A tryptophan on a helix, flanked by acidic and basic side chains, is the most distinctive residue at this site on a bacterial YkgJ family cysteine cluster protein. The starting design is a helical minibinder of 63 residues. All structures and binding effects described here are computed predictions, and none has been measured.

Target sequence: MAYDPEMIQPKRKQPAASEIETDLSRIQRFSQEHDDENWEFRSWLKQNAPDNIDGIVEALSQKYFSLIDCTQCANCCRSLQTEFKKSELHAIAKTLGQSMEAFEKQFMSEGMVNPPCPMLDGKLCTIYENRPEVCRSFPHLEQPGFTTRLIGVIDNVAICPIAFNAFEELKTKLGWLQGRHNRQH

Starting binder: MDEVLRNPALLRIYERLKTPEAREEFLELLRIPDGDAARLREAYRSFKARYGHFFQSVFRQFA

Structure prediction before any mutation:
Amino acid sequence: MAYDPEMIQPKRKQPAASEIETDLSRIQRFSQEHDDENWEFRSWLKQNAPDNIDGIVEALSQKYFSLIDCTQCANCCRSLQTEFKKSELHAIAKTLGQSMEAFEKQFMSEGMVNPPCPMLDGKLCTIYENRPEVCRSFPHLEQPGFTTRLIGVIDNVAICPIAFNAFEELKTKLGWLQGRHNRQH
Amino acid sequence: MDEVLRNPALLRIYERLKTPEAREEFLELLRIPDGDAARLREAYRSFKARYGHFFQSVFRQFA
């Protein structure tokens, strides 16, 4: 048995490469080059976002979570200080066989866990299925009140392929990017 | 101040800033009109450079 039709790209069905960007250097560079644009879009969203903006963004987030494998990225785990709930910190310290005092001294500053995250092994979070709440919700696109969180969203766009692609598609989906291009010509 | 008290995320950030100076810079950032995108962007990037490394996950999640 060499070939199973249901296995022709069932697990590896990749969207066309031209449909998403996952290169972290290109995402960072693009975000830096378009930082003015992103803040203009924020201003426009706060005044013009449709009433169902949270649903639109949720759908975009779910789309890109289905296309992008966080266990192949780990950029947020490697680069961000992150604040976990106390119960989550206790669970992590216990997994590592440490007292909370030892864990705090070794891995934390100012109440936050320093990168790279101690639960990371290569690019894999060793507790991925039981991630702290903040890690499960990252890049925070699906929380209610999208337009009240746009500063944080813009920061996340620069480091997270899911946020980057969702945010760029949102500009097109709302017609904003086309309208901006027309105003600049 | 009323805007900060009405927004749990902004209050969370405010409470984490340890000095009156940092808190005042945050409040001044919030006074910049949303429509003044260039000024707000510059002020936020400057504020983040000075203070953001202590509270970045709160900004990223709630602000």
């Amino acid at each position: 048995m060499a070939y199973d039709p249901e296995m022709i790209q069932p697990k590896r069905k990749q969207p066309a490469a031209s449909e998403i960007e996952t290169d972290l250097s290109r995402i960072q560079r693009f975000s830096q080059e378009h930082d003015d644009e992103n803040w203009e879009f924020r201003s426009w969203l706060k005044q013009n976002a449709p009433d169902n903006i949270d649903g639109i963004v949720e759908a975009l987030s779910q789309k890109y979570f289905s296309l992008i494998d966080c266990t192949q990225c780990a950029n947020c785990c490697r680069s961000l200080q992150t604040e976990f709930k106390k119960s989550e910190l206790h669970a992590i310290a216990k997994t590592l066989g440490q007292s909370m005092e030892a864990f705090e001294k070794q891995f934390m500053s100012e109440g936050m866990v320093n990168p790279p995250c101690p639960m990371l092994d290569g690019k894999l979070c060793t507790i991925y299925e039981n991630r702290p709440e903040v890690c499960r919700s990252f890049p925070h696109l699906e929380q209610p009140g999208f337009t009240t969180r746009l500063i944080g969203v813009i920061d996340n766009v620069a480091i997270c392929p899911i946020a980057f692609n969702a945010f760029e598609e949102l500009k097109t989906k709302l017609g904003w990017l086309q309208g901006r291009h027309n105003r600049q010509h | 101040m009323d805007e900060v008290l009405r927004n749990p995320a902004l209050l969370r950030i405010y409470e984490r800033l340890k000095t009156p100076e940092a808190r005042e810079e945050f409040l001044e950032l919030l006074r910049i009109p949303d429509g003044d995108a260039a000024r707000l962007r510059e002020a936020y990037r400057s504020f983040k450079a000075r203070y953001g490394h202590f509270f970045q996950s709160v900004f990223r999640q709630f602000a």

Each candidate makes substitutions in the template, the best binder so far, and is ranked against it.

The first candidate combines Q61R and A63L. Binder Q61 lies against target H140, and the terminal A63 shares a backbone hydrogen bond with target I151. It ranks better and becomes the template. R61 keeps the H140 contact, reaches target V134 and forms a salt bridge with target E133, while L63 trades the hydrogen bond for packing against I151. Either the charge pair or the nonpolar contact could explain the gain.

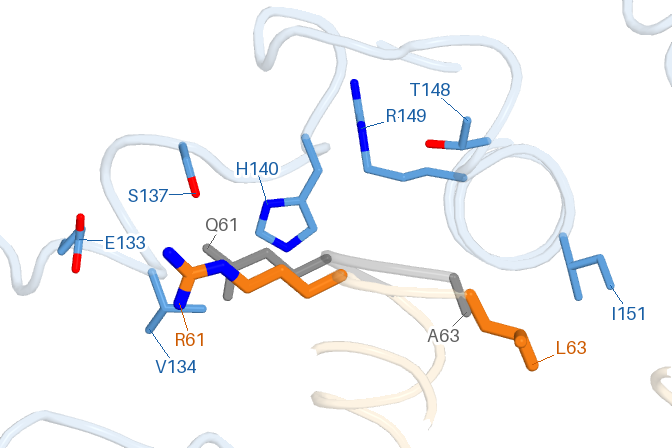
Q61R and A63L near target E133, H140 and I151, with old side chains gray, new ones orange and target residues blue. Here and below, any dashes link polar atoms that lie close in one sampled model; some don't hold up in repeat predictions, and the text doesn't count them.

Next come R60K and L63D. Binder R60 rests against target L80 and I159 and hydrogen-bonds to D155 and N156, while L63 covers target I151. This candidate ranks far worse. K60 touches only target H140, and binder R61 loses its salt bridge. D63 gains bridges to target R42 and K46 and several backbone hydrogen bonds, which apparently cannot make up for the lost arginine contacts.

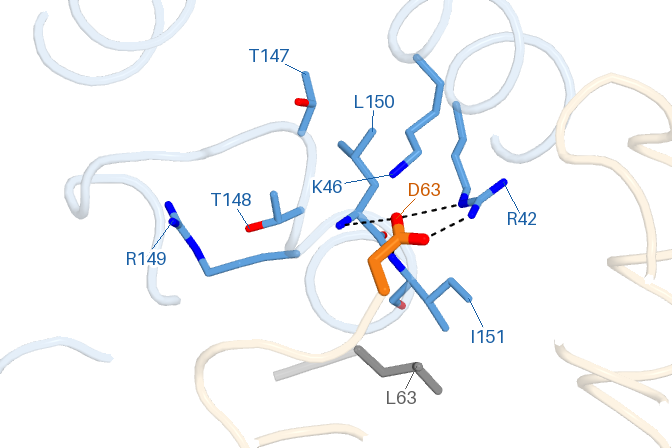
L63D with target R42, K46 and T147 through I151.

R45V, F55L and R61N replace an arginine paired with target D35 and D155, a phenylalanine grazing target M112, and the arginine paired with target E133. The result ranks worse. V45 and L55 have no lasting contacts, and N61 only brushes target R149. Removing positive charges from two acidic patches is the likely cost.

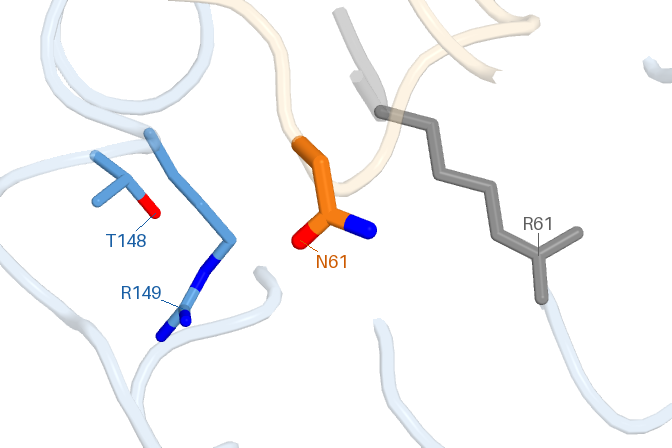
R61N near target T148 and R149, with the old binder laid onto the new pose.

I32R changes a loop residue with no steady target partner, and L40V shortens a side chain lying against target W39. Together they rank worse. R32 finds no partner either. V40 still meets W39, but binder R41 no longer packs against target D35. Valine, being shorter and less suited to helices, may support this region less well.

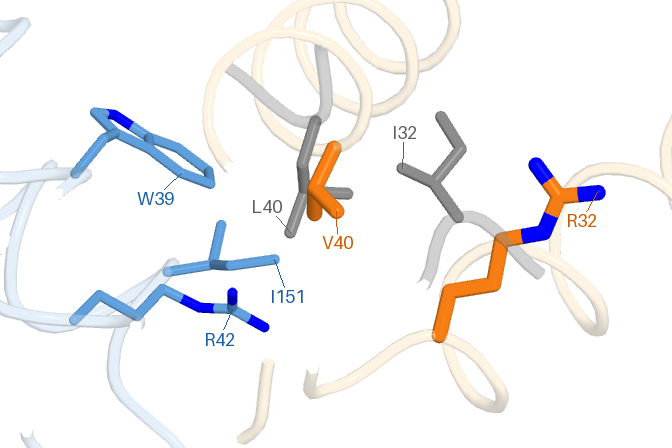
L40V and I32R, shown with target W39, R42 and I151.

R41K and R61Y alter two arginines, the first contacting target D35, D36 and W39, the second target E133, V134 and H140. The pair ranks worse than the template. K41 preserves the bridges to both aspartates, whereas Y61 retains only H140, and binder R60 loses its backbone hydrogen bond to target N156. The losses around position 61 seem the likelier cause.

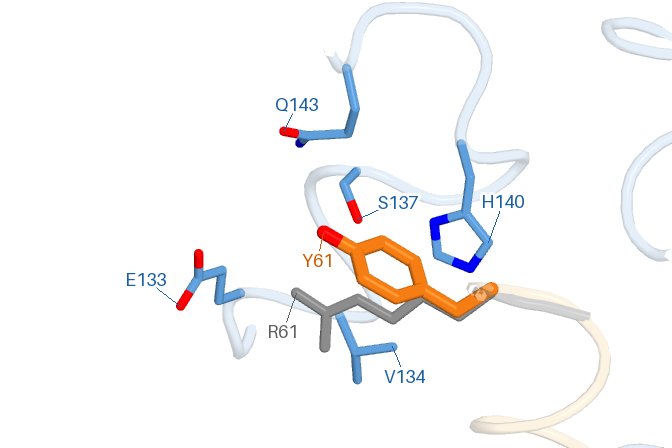
R61Y beside target E133, V134 and H140.

In D2E, N7E and F62Y, only the old phenylalanine reaches the target, lightly, at T148 and R149. The ranking is essentially unchanged. Neither glutamate makes a steady contact and Y62 keeps the same faint touch, consistent with peripheral positions.

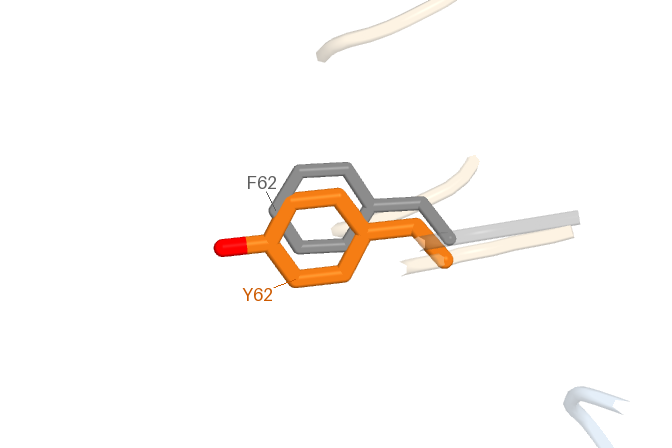
F62Y, with no target residue near enough to draw.

R60E and L63F act on the arginine bonded to target D155 and N156 and the leucine against target I151. The candidate ranks far worse. E60 hydrogen-bonds to target H140 and lies against F138, G152 and N156, while F63 keeps only a backbone hydrogen bond to I151. The charge reversal near acidic D155 and the loss of the arginine's hydrogen bonds probably hurt, though F63 may contribute.

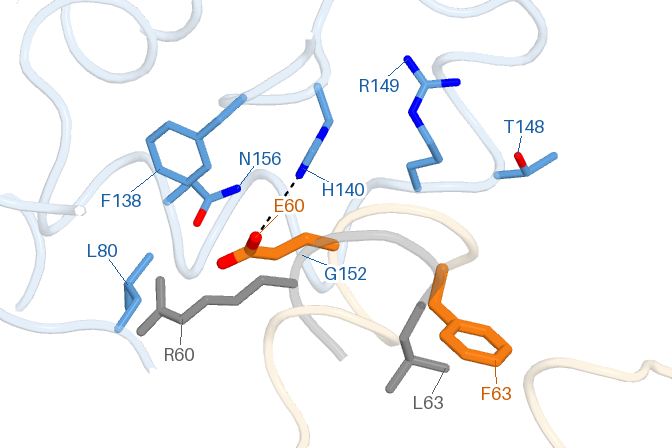
R60E and L63F among target F138, H140, G152 and N156.

R45W and R61K replace the arginines that bridge to target D35 and D155 and to target E133, respectively. This combination ranks about level, and the template stays. W45 hydrogen-bonds to D35 and packs against target W39 and D155. K61 meets target H140 and Q143, and binder R60 gains a salt bridge to D155. These contacts may offset the lost bridges.

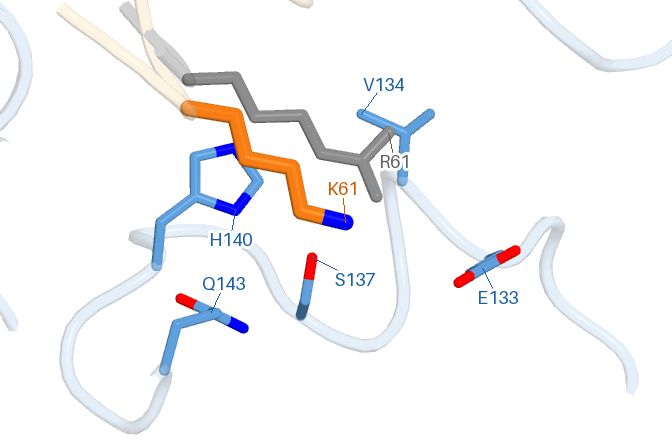
R61K near target E133, H140 and Q143.

With G35D and L40Y, the binder changes a loop glycine that skims target S43 and the leucine on target W39. It ranks worse. The new aspartate only grazes target Q47, and Y40 leaves W39 for target I151. Losing the tryptophan contact could be responsible, as could losing glycine's flexibility.

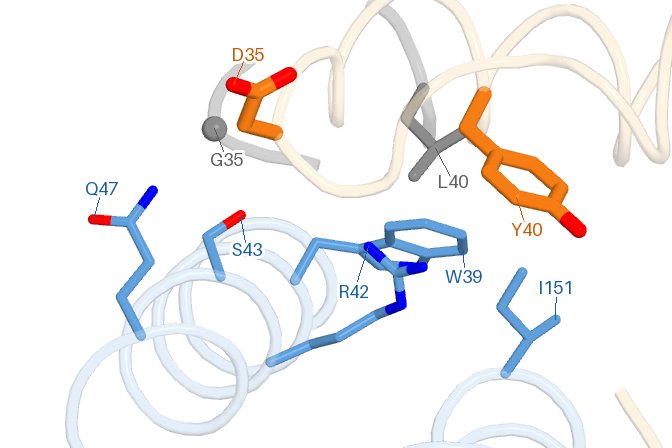
L40Y and G35D with target W39, S43, Q47 and I151.

Another candidate carries D34Q, F54I and F59Y. Binder D34 bridges to target R42 and K46, while F54 brushes target Q81 and M112, and F59 target G152. The three together rank worse. Q34 hydrogen-bonds to R42 but cannot form salt bridges, I54 loses contact, and Y59 meets target V134. The missing negative charge plausibly outweighs the contacts gained here and elsewhere.

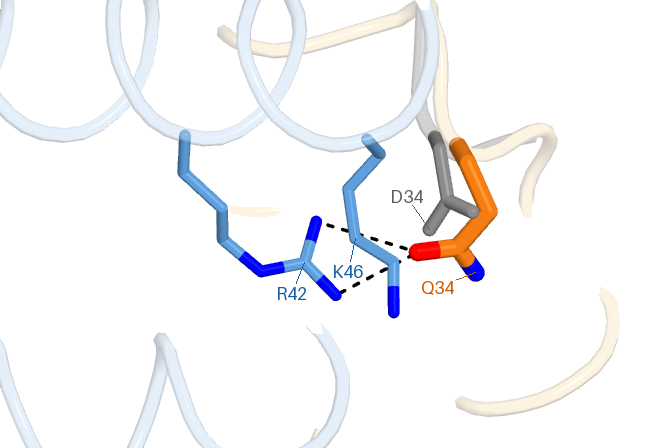
D34Q beside target R42 and K46.

L40F and F55W enlarge the leucine on target W39 and a residue in slight contact with target M112. Their rank is about the same as the template's. F40 stays on W39 and adds target R42 and I151, while W55 has no steady partner. The extra packing may be balanced by binder D34 losing its bridge to R42 and binder L63 exchanging its packing on I151 for a backbone hydrogen bond.

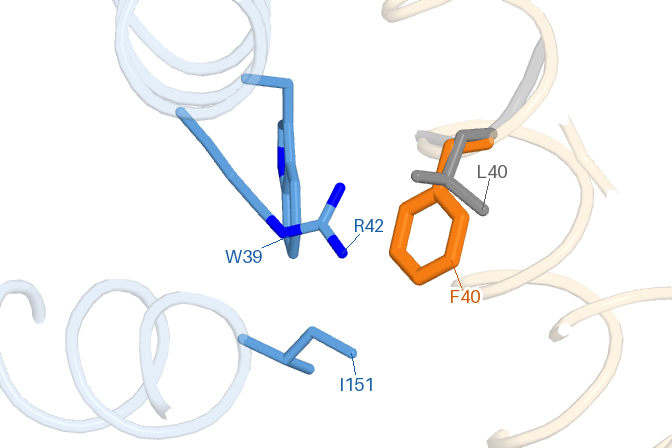
L40F with target W39, R42 and I151.

A37P, V58L and F59L change an alanine against target W39 and two residues that skim target E83 and G152. The candidate ranks better, and all three substitutions pass into the template. P37 touches target W39, E40 and S43, while both leucines remain marginal. Proline often suits the beginning of a helix and may stiffen this one while adding contact, but its effect is not separated from theirs.

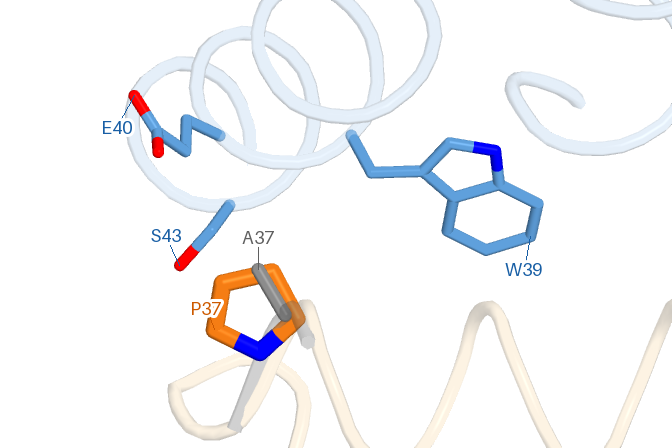
A37P against target W39, E40 and S43.

P20D and H53A affect a proline with no steady target contact and a histidine grazing target Q81. The ranking hardly moves. D20 stays unengaged and A53 still grazes Q81, suggesting that neither side chain matters much to the interface.

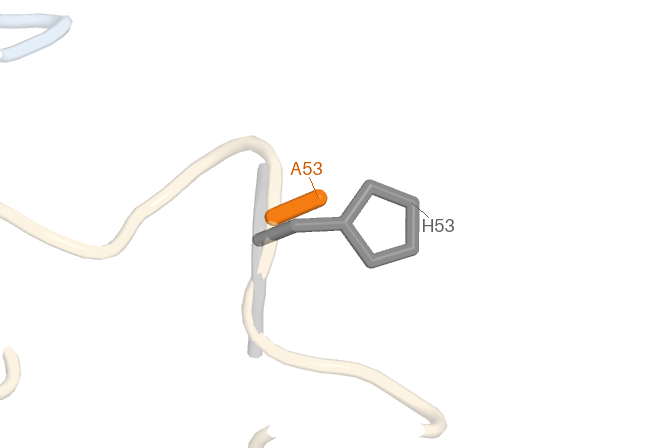
H53A, with no target residue close enough to show.

L40F, R41K and S57Y come together next. Binder L40 and R41 both touch target W39, R41 also bridges to target D35, and S57 sits against target T82. This set ranks far worse. F40 and K41 keep the old partners and add others, but Y57 moves to target E83 and V134. Binder D34 loses both salt bridges, and binder F54 leaves target E110. The bulky tyrosine may displace the binder, though it is never tested alone.

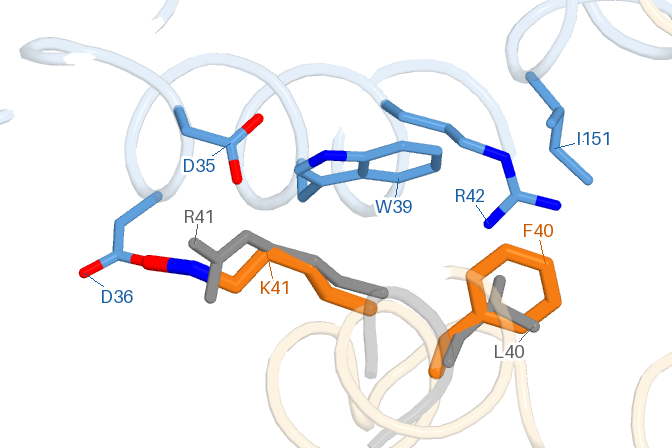
R41K and L40F among target D35, D36, W39, R42 and I151.

N7E and L10K replace two residues without steady target contacts. The candidate ranks on a par with the template. E7 brushes target T148 and K10 hydrogen-bonds to its backbone, perhaps gaining little over the same bond made with water.

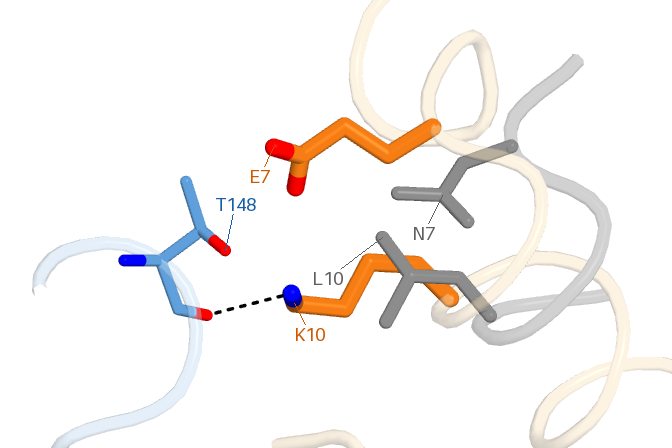
L10K and N7E near target T148.

F54G removes a ring lying against target E110, and F62Y adds a hydroxyl to one skimming target T148 and R149. There is no appreciable change in rank. The backbone of G54 hydrogen-bonds to target Q81, possibly compensating for the lost packing, and Y62 remains peripheral.

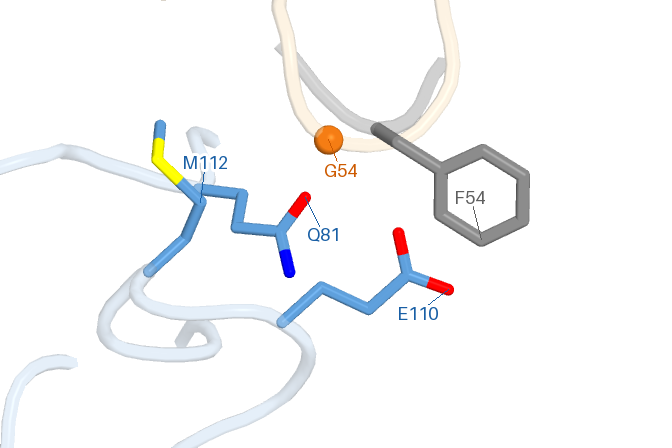
F54G with target Q81, E110 and M112.

The best design overall carries A37P, V58L, F59L, Q61R and A63L. It ranks better than the start, and its interface is predicted with confidence.

Final binder: MDEVLRNPALLRIYERLKTPEAREEFLELLRIPDGDPARLREAYRSFKARYGHFFQSLLRRFL

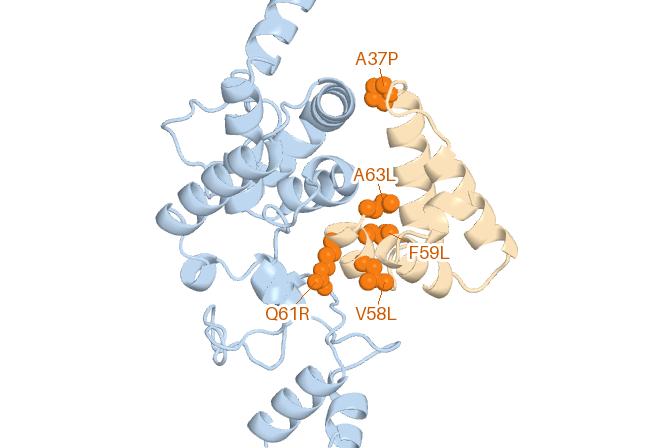
The final complex, with the target pale blue, the binder pale orange and side chains that differ from the start as orange spheres.

The predictions favor a binder that surrounds target W39 and matches the charges on either side of it. Binder P37, L40, R41 and Y44 cover the tryptophan. Leucine suits position 40, where phenylalanine is tolerated in one combination and candidates with valine or tyrosine rank worse. Binder position 34 is best kept acidic for target R42 and K46, while binder R41, R45 and K48 supply positive charge for target D35 and D155. Binder Y44 and K48 are never varied, nor are R16 and K18, which pair with target E83 and E110, so their roles rest on modelled contacts alone.

At the binder's C-terminal end, the predictions favor a small residue at 57, arginine at 60 for hydrogen bonds to target D155 and N156, a positive side chain at 61 near target E133 and H140, and leucine at 63 against target I151. Because substitutions always come in groups, these preferences are inferences. The changes to avoid are replacing binder R60 and L63 together, neutralizing binder D34, and adding bulk at 57 alongside changes at 40 and 41.